Engineer: What is the starting design, and how does it sit on its target?

The target is a Bet v I/Major latex protein domain-containing protein from Pentapetalae: MGVFTFINEYTSPIPAARLFKALVLDSHNLIPKLMPQAIKSIDIIQGDGGVGTIKQINFIEGSQLGSMKNRVDEINEETFTYKYTMIDLNEKFESIAYEIKFEPTPEGGSKNKMTSTYYTKGNVELKEEDVKEGKERALGMYKVAEAYLLQNPDTYA

The design is a 90-residue minibinder: MSEEELEKQEFAVIVLLFYNLKEFLYIVKKIIENYENDDDDDEDDEEKFKKAIRKIIKVAKLFLKQVKKLVKKLKKLIKKRKKKRKKKRK

Here is the predicted structure of the unmutated complex.
């Protein structure tokens, strides 16, 4: 089993607390509204939203993307840290663990760090190019959430 | 709301449009890739093609609905900012 770690950072004018509410605490309600052509729903299929909760992301039926499951591993509202793991993957990956930390900046915004750890099966090796697509989609979600929150200054205030 | 805040909201709508477009194109790419890799011997080629086109049209309709909503929001913001600029002109 191989272990491959990738780190991405994103800076936003949105306060860390607002991004955390949008992308972590209320993401299952918000994200499908922001990308209705891609995401049909995000369902909590086990748990109450806390540690051990399983969220199922259901993609639009025409997209051929199916669904995926994320298990909540940690939610820390004091440090704005969220850890989750993608489970039930395929023959290539055992799991993919994510850590997202929203760090307040002196200017009133946030610096957001995403750490991705791929646990592979067999002798699979991963390079930056192998995870480029997932990296770009994660950045896109941050940008969409940021833009939505700029449009709706009272939401999650 | 200040004129600067309205300009920031206008730009945010443009960002929303851009990323919605990127997501639409990504999904279309995946539909095409799935069509090209379809090995179903029991289904004729014309029907495979029609299925892929129907999926693209379904996603395109959802995307266009979102675009219409965002463009309407953008037009309102631009009109509001122009009214504020006109009031402050001296």
């Amino acid at each position: 089993m191989g272990v491959f770690t990738f780190i991405n950072e994103y800076t936003s004018p949105i306060p860390a607390a607002r991004l955390f509410k949008a992308l972590v605490l209320d993401s299952h309600n918000l994200i499908p509204k922001l990308m209705p052509q891609a995401i049909k729903s995000i369902d909590i299929i086990q748990g109450d939203g806390g540690v051990g909760t399983i969220k199922q992301i259901n993609f639009i039926e025409g997209s051929q993307l199916g669904s995926m499951k994320n298990r909540v591993d940690e939610i820390n509202e004091e440090t704005f840290t969220y850890k989750y793991t993608m489970i039930d993957l395929n023959e290539k990956f055992e799991s993919i663990a994510y850590e997202i930390k929203f760090e307040p900046t002196p200017e009133g915004g946030s610096k957001n760090k995403m750490t991705s750890t791929y646990y592979t099966k067999g002798n699979v090796e991963l390079k930056e190019e192998d995870v480029k697509e997932g990296k770009e989609r994660a950045l896109g979600m941050y940008k969409v959430a940021e833009a939505y929150l700029l449009q709706n200054p009272d939401t999650y205030a | 709301m200040s004129e600067e805040e309205l300009e920031k909201q206008e730009f945010a709508v443009i960002v929303l449009l851009f990323y919605n477009l990127k997501e639409f194109l990504y999904i279309v790419k995946k539909i095409i890739e799935n069509y090209e890799n379809d090995d179903d011997d029991d289904e004729d080629d014309e029907e495979k093609f029609k299925k892929a086109i129907r999926k693209i049209i379904k996603v395109a309709k959802l995307f266009l609905k979102q675009v219409k909503k965002l463009v309407k929001k953008l037009k309102k913001l631009i009109k509001k900012r122009k009214k504020k600029r006109k009031k402050k002109r001296k």

Analyst: All structures and binding outcomes here are computed predictions, not measurements. The binder's first helix runs from target A147 and Q151, past V144, Q37 and R137, to the target loop around Q64. Its second helix meets that same loop, along with target L34, P36, Q37 and Q151. Each mutant is compared with the best design so far, the reference.

Engineer: What does D45E do in the binder's second helix?

Analyst: Predicted binding is about the same, so the reference stays. Neither acid makes lasting contact with the target.

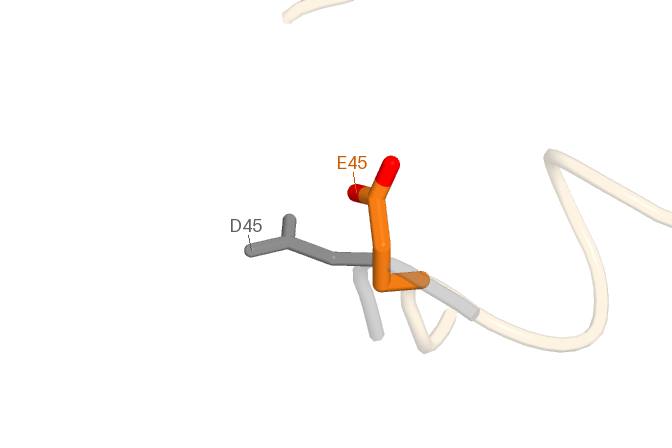
D45E, with the old side chain gray and the new one orange; target residues, blue in other close-ups, are too distant to be drawn. Throughout, dashed lines are the polar contacts of just the one model drawn; some don't hold up in repeat predictions, and the text doesn't count them.

Engineer: And K73E, farther along that helix?

Analyst: It is computed to be neutral and is not kept. Lysine and glutamate both touch and hydrogen-bond to target Q151. That amide can donate or accept a hydrogen bond, which may be why either charge serves.

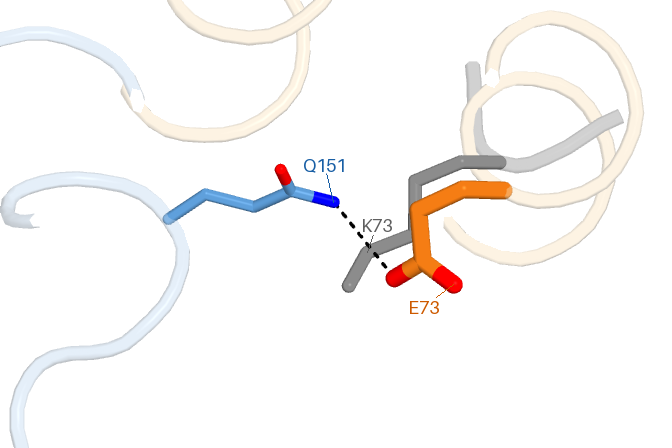
K73E beside target Q151.

Engineer: What about I27R with K58L, one on each helix?

Analyst: The modelled interface is about as good, and the pair is dropped. Binder R27 retains target A38 but loses S63. Binder L58 trades a salt bridge to target E61 for packing against I60 and E61. Binder N34 and Q66 lose hydrogen bonds while E23 gains a contact, so the changes may offset one another.

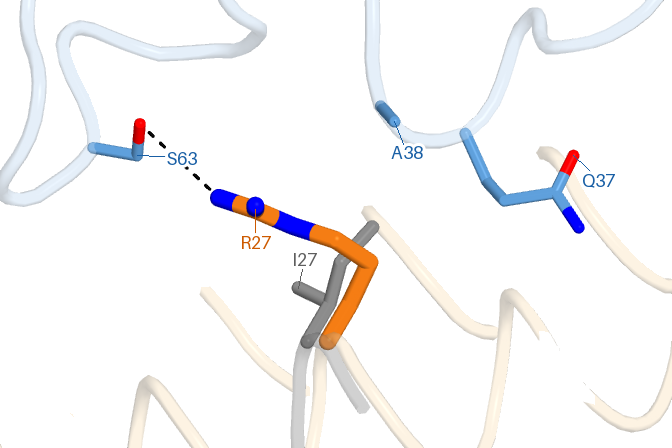
I27R near target Q37, A38 and S63.

Engineer: How do Q9H, A12R, K29R and K55Q fare together?

Analyst: This mutant is a comparable predicted binder, and none of its edits carries forward. On the first helix, H9 gains a backbone hydrogen bond with target Q151, R12 reaches target L150 and Q151, and R29 pairs with target E133. However, binder Q55 lets go of target Q64, and binder V13 and Y26 each lose an interaction. New contacts need not add up to a gain.

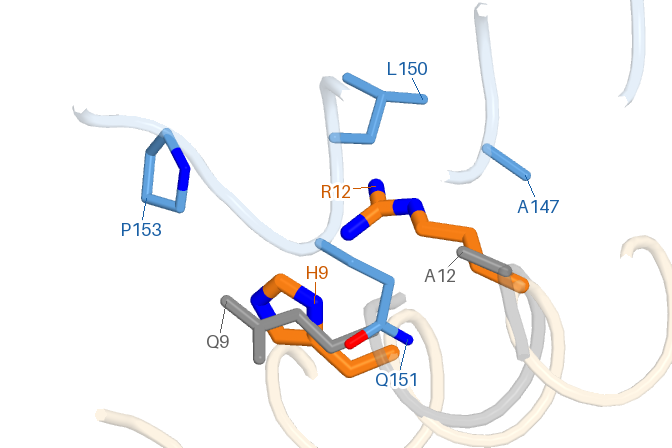
A12R and Q9H beside target A147, L150, Q151 and P153.

Engineer: What happens with N20Q, midway along the first helix?

Analyst: It is computed to be unfavorable, so N20 stays. Glutamine preserves the hydrogen bonds to target Q37 and adds one to the backbone of target L34, while binder Q66 loses its own bond there. The longer amide may fit less comfortably, though the contacts alone don't explain the decline.

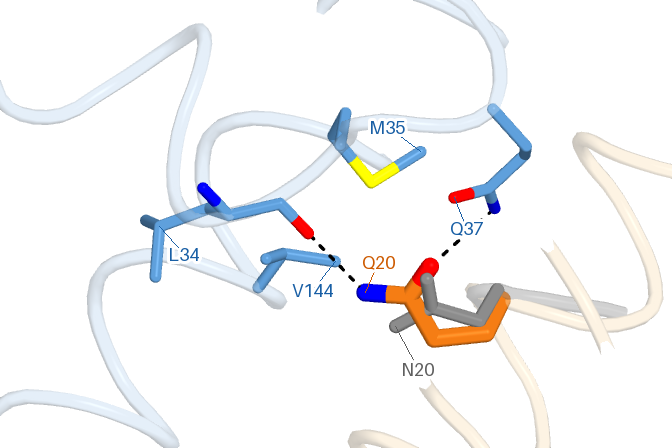
N20Q among target L34, M35, Q37 and V144.

Engineer: And N20I, with F63M on the second helix?

Analyst: The modelled interface deteriorates, and both are discarded. Binder M63 settles against target Q37, but I20 only grazes target M35 and Q37, without asparagine's hydrogen bonds. Their loss is a plausible cause, although neither edit is isolated.

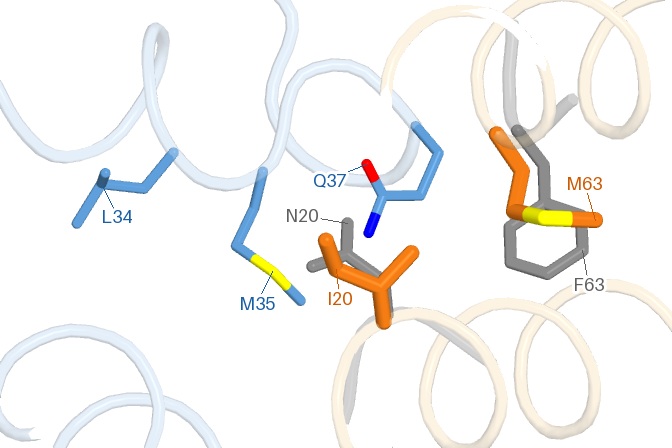
N20I and F63M near target L34, M35 and Q37.

Engineer: What about Q9R with K55A?

Analyst: This is a better predicted binder and becomes the reference. Early in the first helix, Q9 hardly reaches the target, whereas R9 lies against target Q151 and P153. On the second helix, A55 keeps target G62 and gives up Q64. Arginine's reach may help, but the gain belongs to the pair.

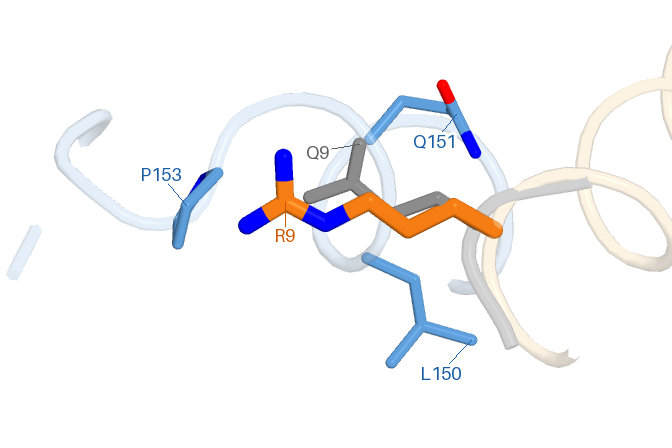
Q9R with target L150, Q151 and P153.

Engineer: How about E23L and N34F, both on the first helix?

Analyst: They make a poorer predicted binder and are left behind. Binder L23 contacts target M35, Q37 and A38 but cannot form glutamate's salt bridge to R137. Binder F34 still touches target Q64, without the hydrogen bond. Either lost polar contact, or the new shapes, could be responsible.

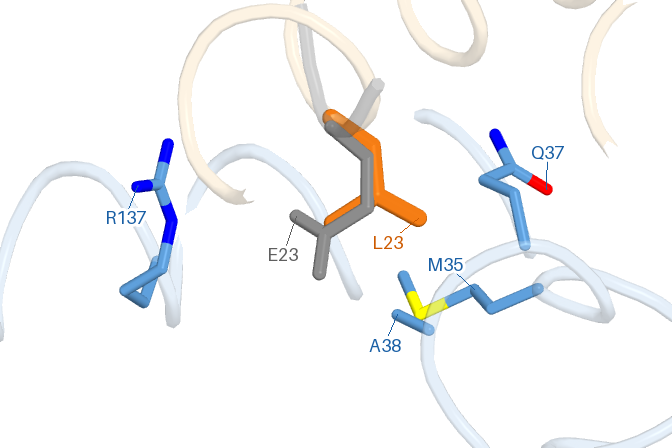
E23L beside target M35, Q37, A38 and R137.

Engineer: What follows from A12V, Y26F, K30Y and Q66A?

Analyst: The modelled interface deteriorates sharply, so the reference stands. Binder V12 keeps alanine's partners, but F26 loses a hydrogen bond to target E133, and Y30 gives up a salt bridge to that acid while lying along target S63 to L65. Binder A66 leaves target L34 and P36, and binder R9 and V15 lose contacts too. Removing polar partners from E133 may contribute, but no single edit can be blamed.

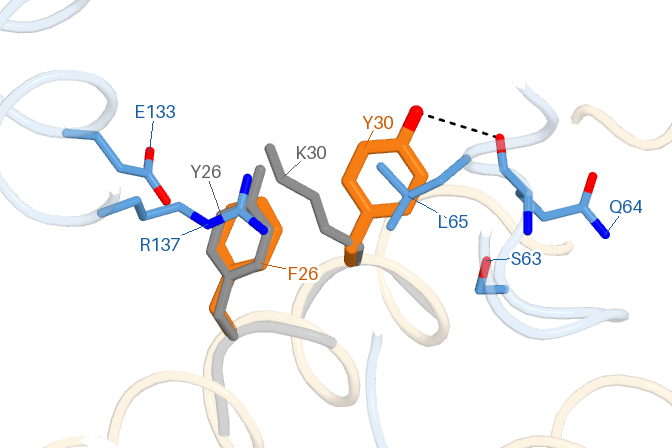
K30Y and Y26F with target S63, Q64, L65, E133 and R137.

Engineer: And N37E, late in the binder's first helix?

Analyst: Predicted binding is essentially unchanged, and the edit is not adopted. Neither side chain steadily engages the target.

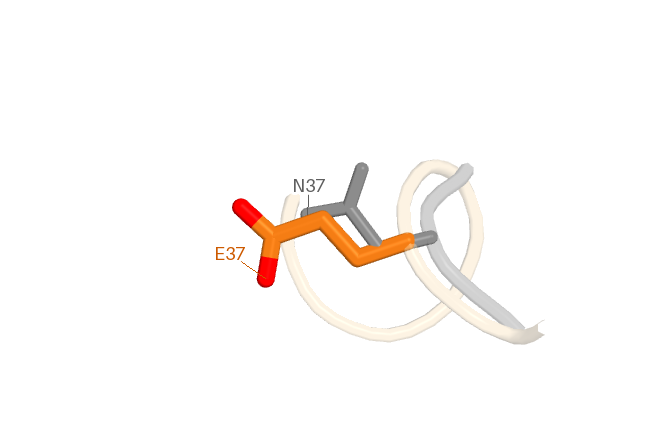
N37E, with no target residue near enough to draw.

Engineer: What does V15F do on that helix?

Analyst: It is computed to be strongly unfavorable, so V15 remains. Valine rests on target A147, and phenylalanine spreads onto K143 and V144 as well. Meanwhile binder Y19, E23 and F63 lose contact with target K143, A38 and Q37, respectively. The ring probably takes up too much room and shifts the binder.

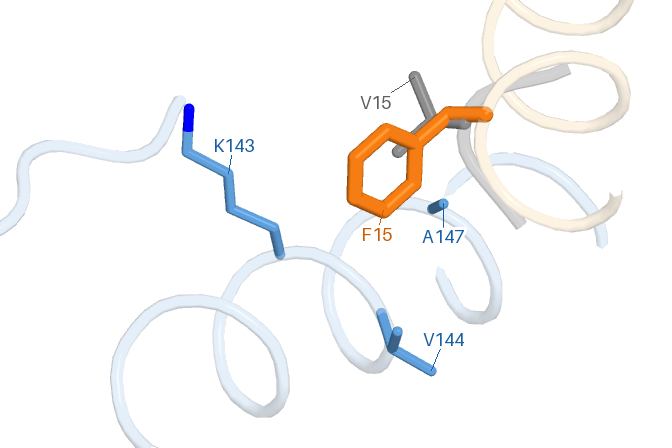
V15F against target K143, V144 and A147.

Engineer: What about Q66L on the second helix?

Analyst: The modelled interface improves, and L66 joins the reference. Leucine gives up the hydrogen bond to the backbone of target L34 but stays against P36. A nonpolar side chain plausibly suits the proline ring and costs less to remove from water than an amide.

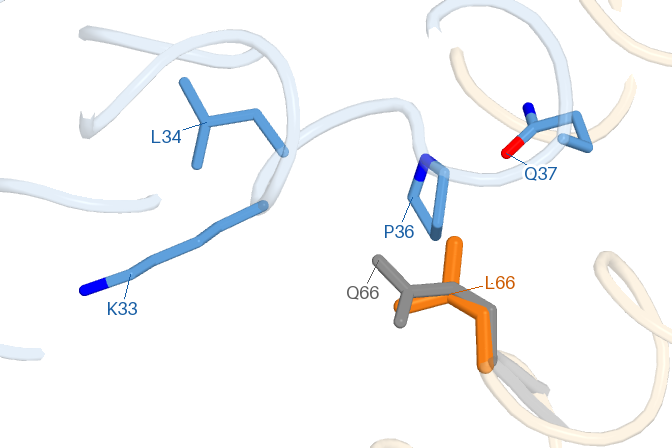
Q66L near target K33, L34, P36 and Q37.

Engineer: And E23I by itself?

Analyst: It is computed to be neutral, so the reference is unchanged. Isoleucine keeps target M35, exchanges A38 for Q37 and loses the R137 salt bridge. That bridge therefore looks dispensable, perhaps because nonpolar packing compensates.

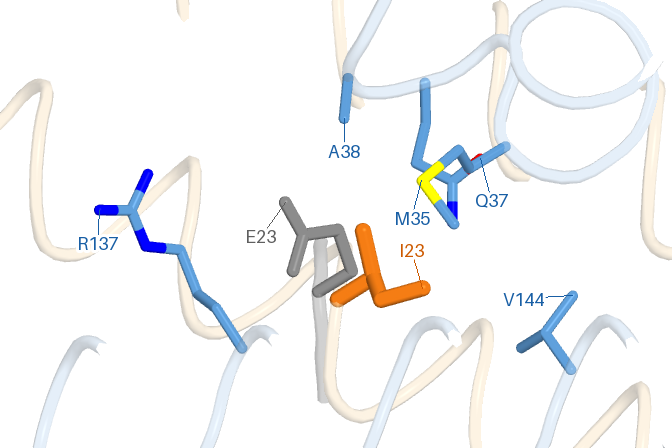
E23I among target M35, Q37, A38, R137 and V144.

Engineer: What does R9A do?

Analyst: This mutant is a far poorer predicted binder, and R9 stays. Alanine only brushes target Q151 and misses P153, while binder L16, Y19 and K30 lose contacts farther along the helix. The long arginine appears to help seat the helix.

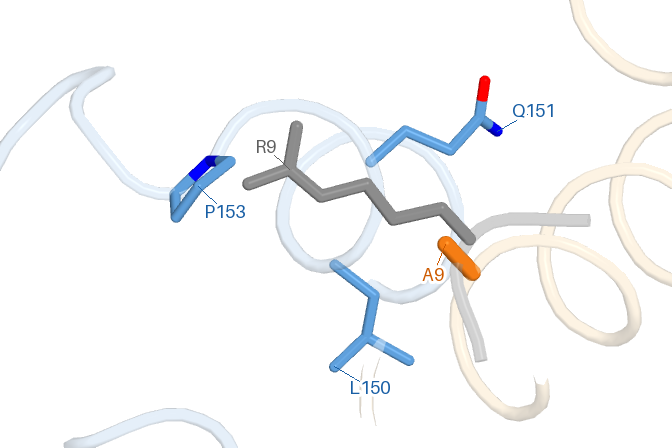
R9A beside target L150, Q151 and P153.

Engineer: How do M1E, L16Q, E23I and I27V fare?

Analyst: Together they are computed to be favorable, and all enter the reference. Binder position 1 remains away from the target. Binder Q16 exchanges packing against target V144, A147 and Y148 for a hydrogen bond to Q151. Binder I23 again meets target M35 and Q37, while V27 keeps target A38 and loses L65. New hydrogen bonds also link binder R9 and A12 to target Q151, and binder K73 to target N152. This polar network may explain the gain, though no edit earns the credit alone.

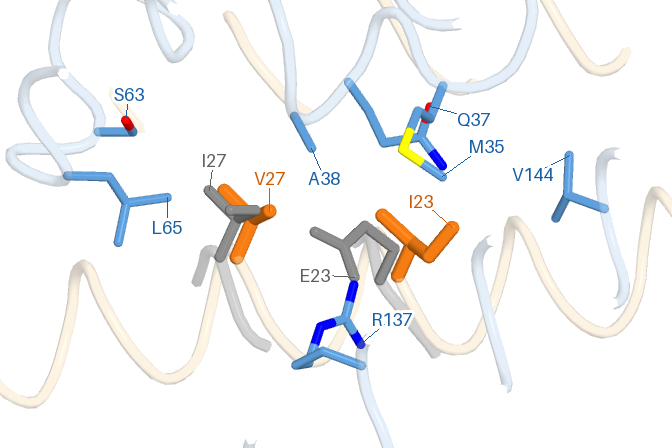
E23I and I27V with target M35, Q37, A38, S63, L65, R137 and V144.

Engineer: And Y19E, on the first helix?

Analyst: The modelled interface holds level, and Y19 is retained. Tyrosine touches target K143, while glutamate touches K143 and V144 without forming a salt bridge. The ring seems inessential here.

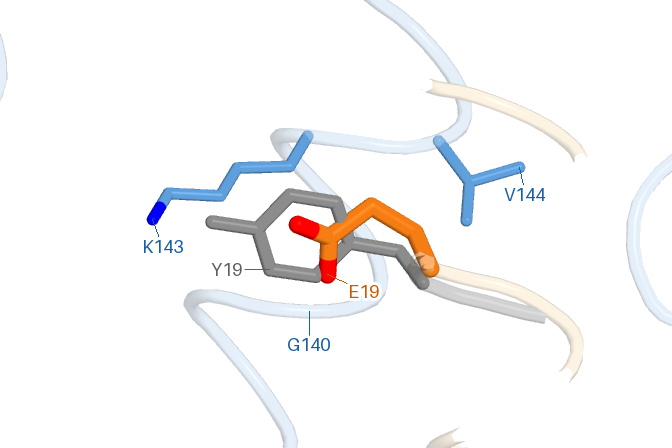
Y19E near target G140, K143 and V144.

Engineer: Which design comes out best overall?

Analyst: The one carrying M1E, Q9R, L16Q, E23I, I27V, K55A and Q66L. It is a far better predicted binder than the start, with a confidently modelled interface.

Its sequence is: ESEEELEKREFAVIVQLFYNLKIFLYVVKKIIENYENDDDDDEDDEEKFKKAIRAIIKVAKLFLKLVKKLVKKLKKLIKKRKKKRKKKRK

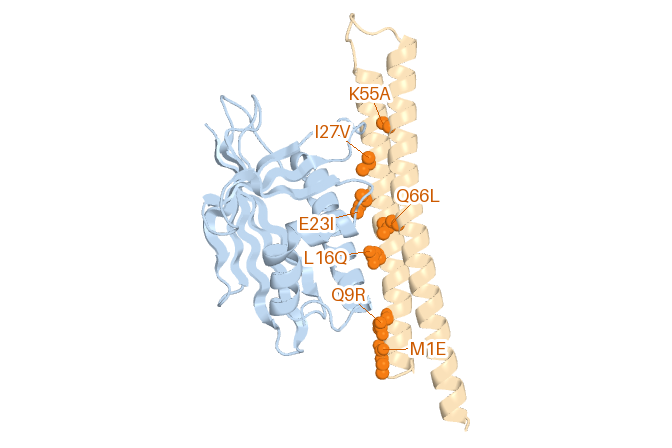
The final complex, with the target pale blue, the binder pale orange and side chains that differ from the start as orange spheres.

Engineer: So what does this target want from a binder?

Analyst: Single edits give the clearest lessons. The predictions favor a long arginine at binder position 9 against target Q151 and P153, a compact valine at 15 against target A147, asparagine at 20 bonding to target Q37, and nonpolar leucine at 66 against target P36.

Less certainly, since the evidence comes from combined edits, they favor glutamine at binder position 16 for target Q151, and tyrosine at 26 and lysine at 30 for target E133. Binder positions 19, 23 and 73 tolerate some change, and acidic edits at the outlying 37 and 45 gain nothing. The predictions argue against shrinking 9 to alanine, putting a bulky ring at 15, or lengthening the amide at 20, and probably against removing that amide or leaving target E133 without polar partners.